Scientist: The target is guanylyl cyclase domain containing 1, from jawed vertebrates: EGGQDEAGGPVDPQEQAELPSASACRYLGQLDDSEFERALQELQLTRSIWTIDLAYLMHHFGVRHRFCTQTLGVDKGYKNQSFYRKHFDTEETRVNQLFAQAKACKVLVEKCTVSIKDIQAHLAQGHVAIVLVNSVDLCSSPVKYCCFTPSGHRCFCRTPDYQGHFIVLRGYNRATGCIFYNNPAYADPGMCSTSISNFEEARTSYGTDEDILFVYLDS

The starting minibinder is: ERLKLRATPPASIEEAKAFIEQEQELFGLTKFDITSVEEKDGKIVLKYSSDQKADDAVFVKDSFFKKLN

Structure prediction before any mutation:
């Protein structure tokens, strides 16, 4: 199976019907397999990545997953958001095709409402989840979250120029009502904690479609 | 072939306890007595004392996906 050529110049019509996530898969194939979260950071900075792209990526690598969303497709209302305007028409077509092909490609995506109890149960079984959040809500107050680098130094989220951002859920503290996560958008991704109420505000903010990609670590 | 999640705090029971302690201090939360700590099945699980119910904290430590095919 040859690679897909997504570069500029004349388009080869025969190659354009291939899986839309082929560029992300080729990019990851050029990287050391040792650091998935770093690769996710790089993809978010250099390419337009939607949650459905990550679901196709999980399928490509044979990782069991379940993508839950409130919208099976692209909400046309996002066209008016400044973050999406530059490439929205191209991305809308691409992403809607991914949703339409998901069943045939064996990518599990469904419209469903996910509760914090569902998330905690998933984490309690030793699995992780990739969640789309509004980074402004998540990082709006330094007293509502804490992050520490691998060296143990306190670090702080910086609000990016865009609203959508992926984080990786790694656990919880039920006694304090907190969720634990990695934020791969930073070069030195710390382990972070925030309250469930702050997490839920960020996860259910307008524009996130309440997207959650449950990832099963079935080793 | 496998995909690795980047190593994150905590990598050990000691790091998990340290993270919980820092979390409690920074959020101004009531300290809870940890009654047990277990590292098992790619997780670090801490249990707390409570007269009302058992509470826990869980860290998913496993850094690797297993490919199914």

Where do they meet?

Colleague: The binder's fourth strand pairs with target R170 to R174, its first helix lies against target C178, F180 and S193, and its tail reaches target V63 and L217. All structures and outcomes here are computed predictions, not measurements.

Scientist: Binder loop residue K4 contacts target D33, S34 and F36, first-strand A7 has no steady partner, and tail F64 grazes target L217. Which way does K4→T/A7→S/F64→K push binding?

Colleague: Upward, in the prediction, so this becomes the working design. The pose shifts: T4 loses those contacts, S7 brushes the target, and K64's backbone bonds to target Q30 and D218. Binder D62 gains a salt bridge to target R170. The reseating may matter more than any one side chain.

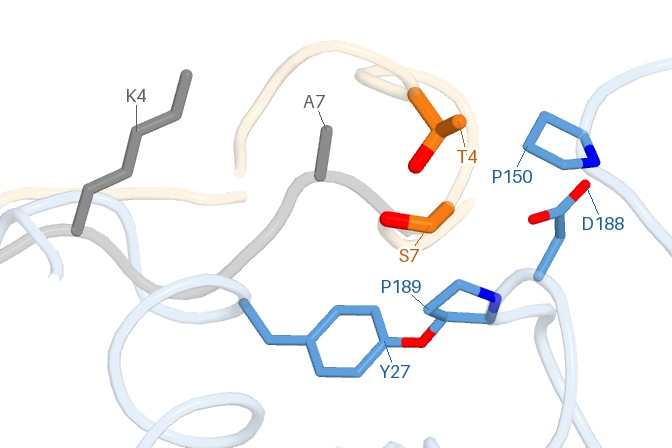
K4→T/A7→S near target Y27 and P189, with old side chains gray, new ones orange and target residues blue. Throughout, dashed lines are the polar contacts of just the one model drawn; a bond that most other predictions lack is treated as absent in the text.

Scientist: In the tail, F65 rests against target L28, L31, V63, V215 and L217, while K67 skims target F61. Claim: F65→Y/K67→R binds better. Agree?

Colleague: Disagree; it is predicted to be about equal and is not kept. Y65 retains target V63, V215 and L217, and R67 bonds to target F61's backbone, perhaps offsetting the lost packing.

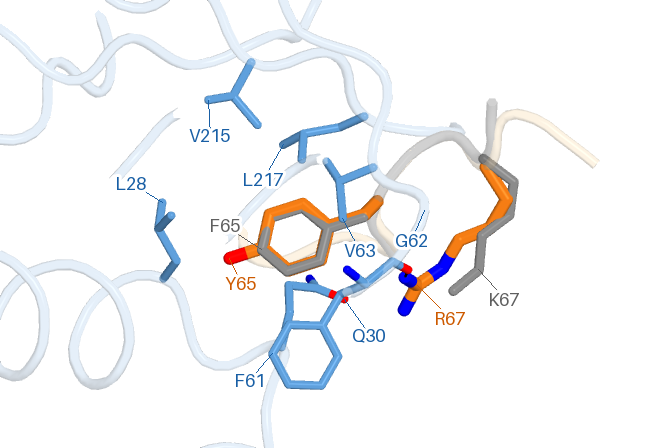
F65→Y/K67→R beside target F61, V63 and L217.

Scientist: Is S7→M/A54→Y/F65→V worth it? S7 brushes target G190, loop residue A54's backbone bonds to target R174, and F65 covers that hydrophobic patch.

Colleague: Not for binding; no real difference is expected, so the working design stays. M7 pairs backbones with target M191 and Y54 leans on target R174, but the smaller V65 hardly reaches the patch. Gains and losses may cancel.

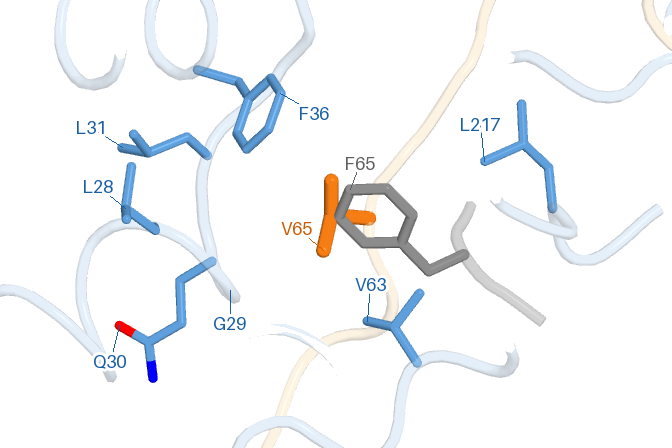
F65→V near target L28, L31 and V63.

Scientist: On the helix, I20 touches target N173 and F180, E23 hydrogen-bonds to target N173, T176 and S193, and L26 meets target C146 and R154. What is the net effect of I20→F/E23→L/L26→R?

Colleague: A large predicted loss, with no reliable placement of the binder. Leucine cannot make glutamate's side-chain hydrogen bonds, a plausible cause, though bulk at 20 or positive charge near target R154 could contribute.

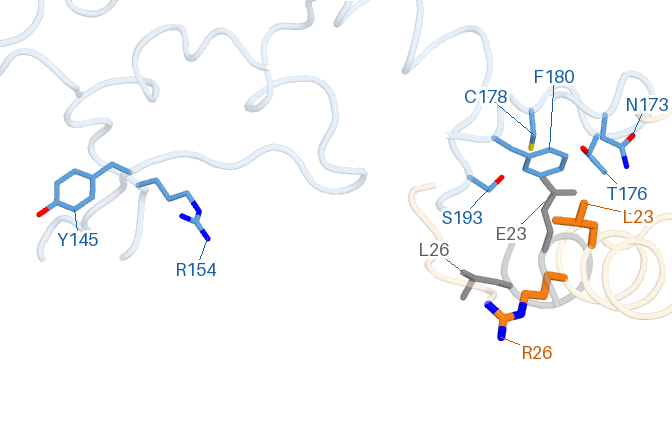
E23→L/L26→R with target R154, N173 and S193.

Scientist: Near the N-terminus, R2 grazes target G29, and A54 still has its backbone bond to target R174. Say we make R2→K/A54→G. Gain, loss or neither?

Colleague: A predicted gain, and both are carried forward. K2 bonds to target D137's backbone, lies against target N198 and forms a salt bridge with target E201. G54 keeps the existing bond. The new anchor is a likely explanation, but neither change is tested alone.

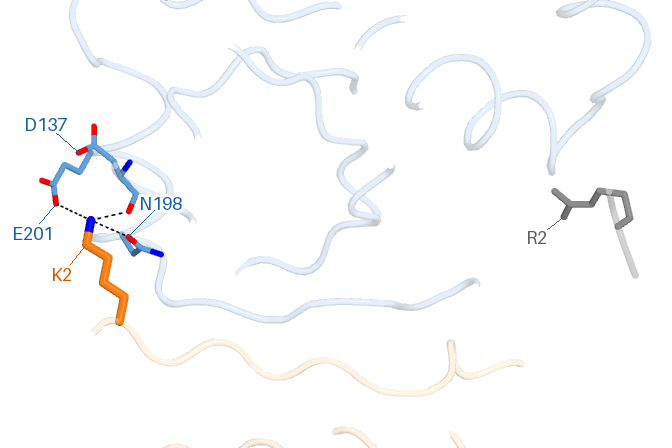
R2→K with target D137, N198 and E201.

Scientist: Fourth-strand D56 bonds to target Y172 and forms a salt bridge with target R174. Tail K66 pairs backbones with target R64 and Y216. What is D56→R/K66→E likely to do?

Colleague: Sharply diminish predicted binding. R56 puts like charge beside target R174, E66 has no steady partner, and the pose shifts. Repulsion probably contributes, and a glutamate that might seem suited to target R64 never pairs with it.

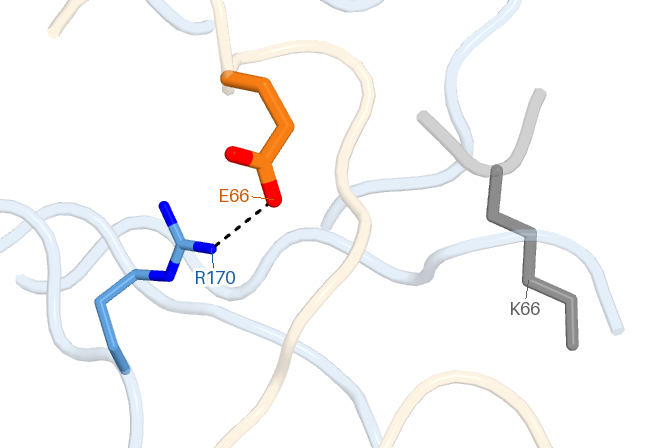
K66→E with target R170.

Scientist: I20 touches target N173, fourth-strand F59 meets target F180, and F65 covers the hydrophobic patch. Where does I20→Q/F59→L/F65→I send binding?

Colleague: Far downward, as modelled. No dependable pose emerges, so contacts cannot explain it, though removing two aromatic rings may leave hydrophobic surfaces poorly covered.

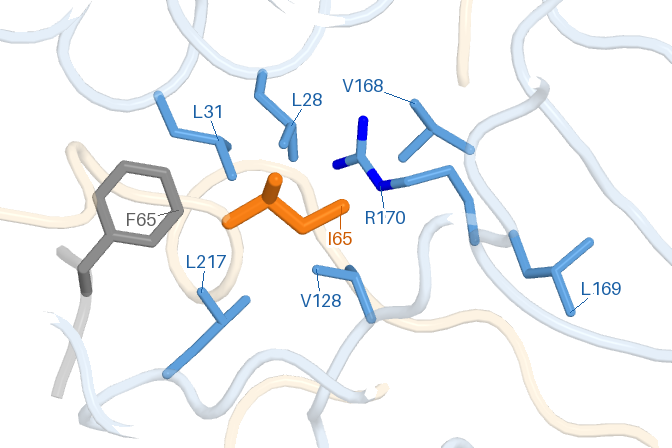
F65→I with target L28, L31 and L217.

Scientist: E1 skims target S140, first-strand L5 pairs with target S193, and tail L68 rests on target H59 and G62 to R64. Claim: E1→L/L5→H/L68→S improves binding. Agree?

Colleague: Disagree; it is predicted to bind worse. L1 has no steady contact, H5 pairs with target G190 instead, and S68 trades most of the packing for hydrogen bonds. Binder K2 loses its anchor, possibly because the first strand slips.

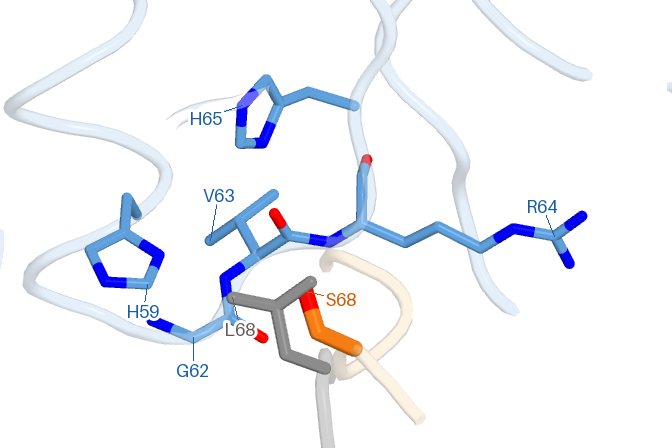
L68→S beside target G62, V63 and R64.

Scientist: Is L5→Y/F27→Y/F32→Y worthwhile? L5 pairs with target S193, helix residue F27 touches target C178, and loop residue F32 touches target A175.

Colleague: Probably not; binding is predicted to fall steeply. Y27 adds a bond to target S193's backbone, but Y5 loses its pairing there and Y32 disengages. A displaced first strand may outweigh the added bond.

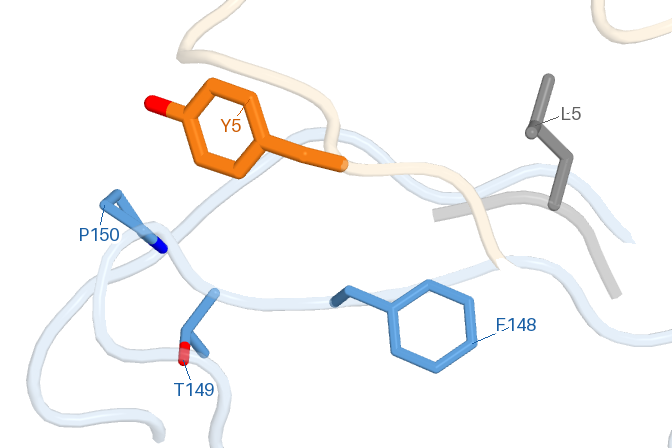
L5→Y near target F148, T149 and P150.

Scientist: L3's backbone bonds to target T194, I20 touches target N173, and loop residue D62 has its salt bridge to target R170. What is the net effect of L3→K/I20→V/D62→N?

Colleague: A net gain in computed binding, making this the working design. K3 keeps the backbone bond, and V20 only grazes target N173. N62 gives up the salt bridge but hydrogen-bonds to target R170 and D218 and meets target L217. Binder T4 also bonds to target T194. Several small adjustments may add up.

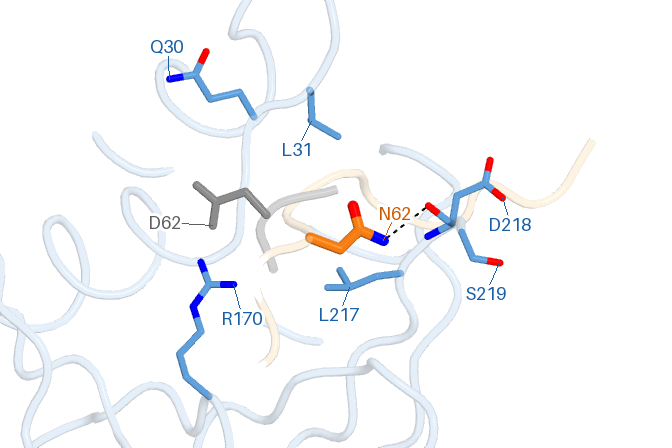
D62→N with target R170, L217 and D218.

Scientist: K3 bonds to target T194, loop residue P9 sits on target G190 and M191, and F59 meets target F180. Suppose we make K3→V/P9→F/F59→Y. Gain, loss or neither?

Colleague: A large modelled loss. V3 keeps its bond and F9 reaches target R170, but Y59 leaves target F180 for M191. Binder K2, T4 and R6 lose hydrogen bonds, suggesting that the added bulk unsettles the N-terminal stretch.

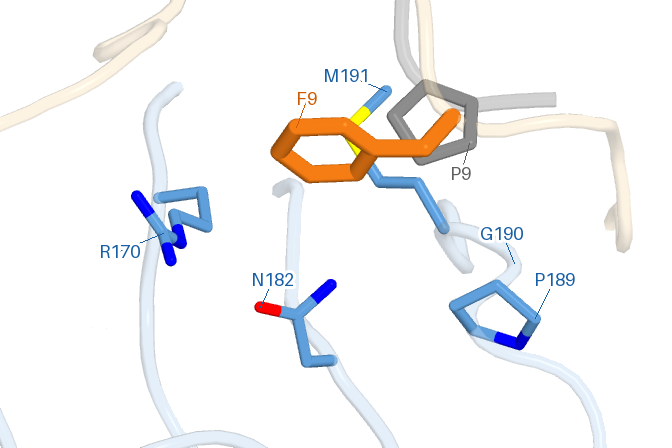
P9→F near target R170, G190 and M191.

Scientist: E23 holds its polar network, third-strand Y48 bonds to target N173, and D56 engages target Y172 and R174. What might E23→F/Y48→M/D56→W do?

Colleague: Greatly weaken predicted binding, leaving no trustworthy pose. These polar target residues probably need matched hydrogen-bond partners, which greasy bulk cannot replace.

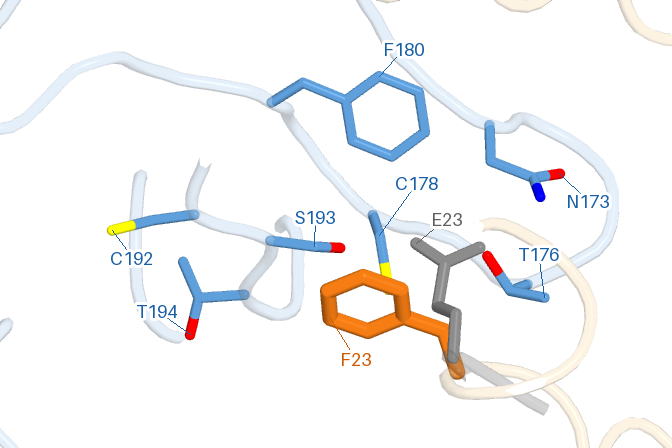
E23→F with target N173, T176 and S193.

Scientist: Fourth-strand V58 pairs with target Y172, F59 meets target F180, and N62 bonds to target R170 and D218. Which way does V58→F/F59→N/N62→M move binding?

Colleague: Steeply downward in the prediction, and the mutant's position is uncertain. Crowding at 58 and lost hydrophobic contact at 59 could both disturb the strand pairing.

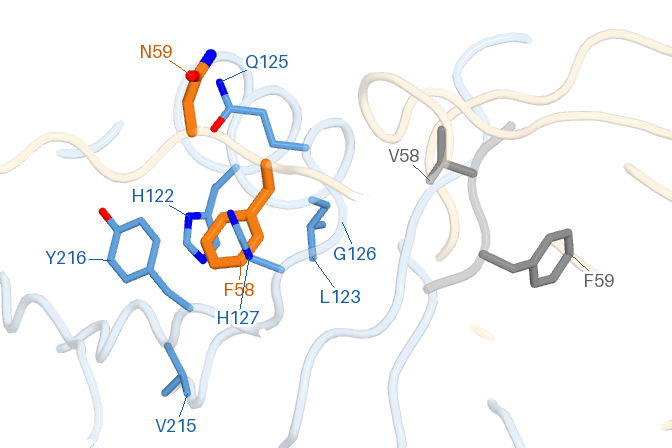
V58→F/F59→N with target L123, G126 and H127.

Scientist: Fourth-strand A57 touches target N173, while K66 lies along target R64 and Y216 to D218. Claim: A57→V/K66→S is the better binder. Agree?

Colleague: Disagree; weaker binding is expected. V57 adds contact with target F180, but S66 loses the backbone pairing and packing. As with glutamate here, the tail may miss lysine's long aliphatic stem.

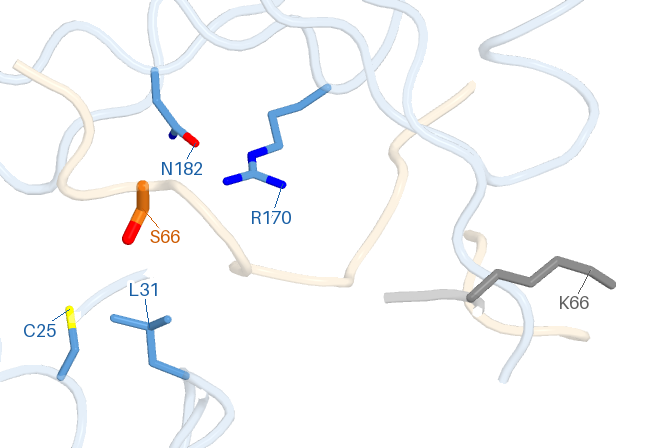
K66→S near target L31, R170 and N182.

Scientist: F27 touches target C178, loop residue D55 touches target A175, and fourth-strand V60 nestles against target G126 to V128 and R170. Is F27→Y/D55→N/V60→K worth trying?

Colleague: Probably not; a large drop is predicted. Y27 again bonds to target S193, N55 only skims target R174, and K60 loses target H127 and V128. Lysine probably fits valine's niche poorly, especially beside an arginine.

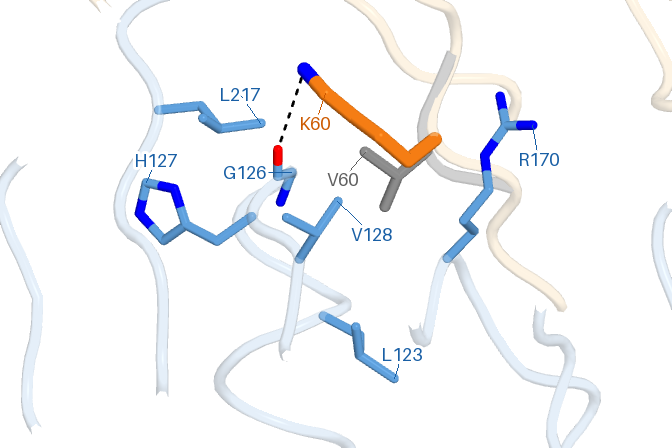
V60→K with target H127, V128 and R170.

Scientist: L5 pairs with target S193, third-strand K43 bonds to target A124's backbone, and K64 pairs with target D218. What is the net result of L5→R/K43→F/K64→R?

Colleague: A heavy loss in predicted binding. Both pairings survive, but F43 rests on target Q125 and G126 without the hydrogen bond, and binder K2 loses target D137 and N198. Either loss could matter.

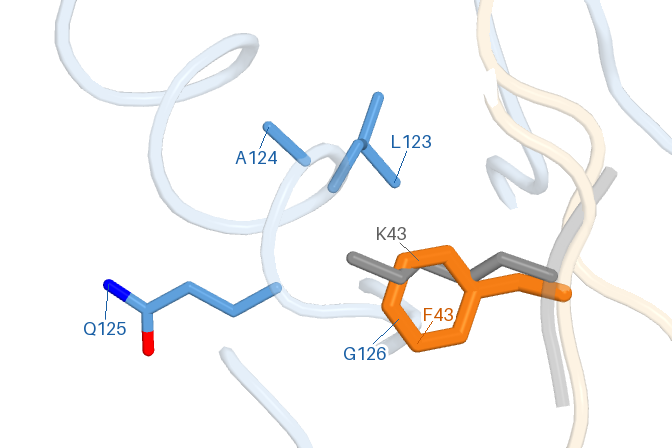
K43→F beside target A124, Q125 and G126.

Scientist: K43 has that bond to target A124, A57 touches target N173, and K67 touches target V63. With K43→Y/A57→N/K67→G, is there gain, loss or neither?

Colleague: A large computed loss, with no credible pose to explain it. Both aromatic replacements at 43 remove an amine suited to a backbone carbonyl, but the accompanying changes could be responsible.

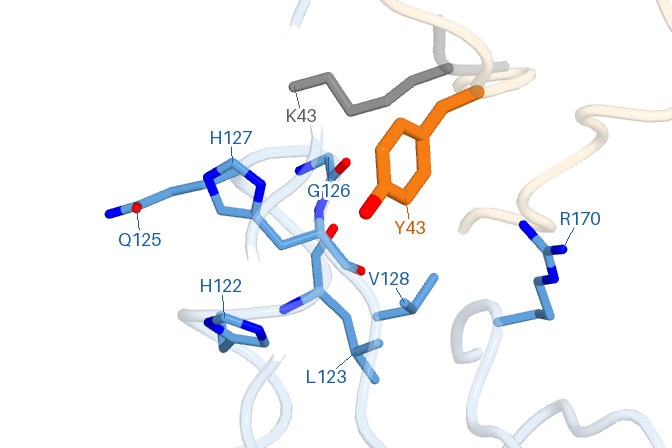
K43→Y with target Q125, G126 and H127.

Scientist: L5 pairs with target S193, F59 meets target F180, and loop residue S63 grazes target Q30, R170 and L217. What is L5→M/F59→Y/S63→R likely to do?

Colleague: Diminish predicted binding greatly. M5 keeps its pairing and R63 bonds to target G126's backbone, but Y59 again leaves target F180, while binder K2 and T4 lose hydrogen bonds. The repeat suggests that a hydroxyl at 59 is unwelcome.

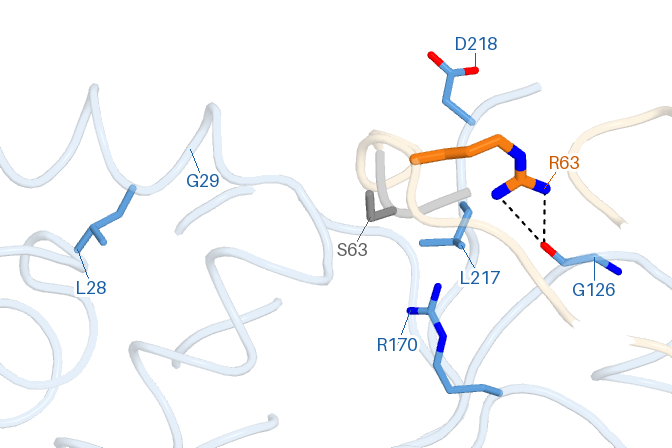
S63→R near target G126, R170 and L217.

Scientist: Which design comes out best overall?

Colleague: The one carrying R2→K/L3→K/K4→T/A7→S/I20→V/A54→G/D62→N/F64→K, predicted to bind far better than the start: EKKTLRSTPPASIEEAKAFVEQEQELFGLTKFDITSVEEKDGKIVLKYSSDQKGDDAVFVKNSKFKKLN

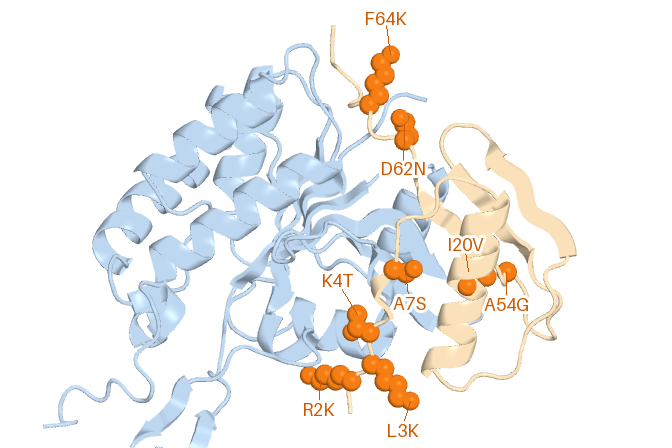
The final complex, with the target pale blue, the binder pale orange and changed side chains as orange spheres.

Scientist: So what does this target want from a binder?

Colleague: The predictions favor backbone pairing in three places: the first strand with target M191 and S193, the fourth with target R170 to R174, and the tail with target R64, Y216 and D218.

They also favor matched polar side chains: binder K2 by acidic target D137, E23 and Y48 at target N173, K43 at target A124's backbone, D56 opposite target R174, and N62 at target D218. For packing, they favor compact valines at binder 58 and 60, phenylalanine at 59 against target F180, and lysine's long stem at 66. Binder F65 covers the hydrophobic patch, though mutants with tyrosine or valine there come out about level.

They disfavor making the polar anchors greasy, reversing the charge at binder 56, putting lysine at 60, replacing F59 or dislodging either end of the chain. Because every mutant combines changes, each single-position preference remains an inference.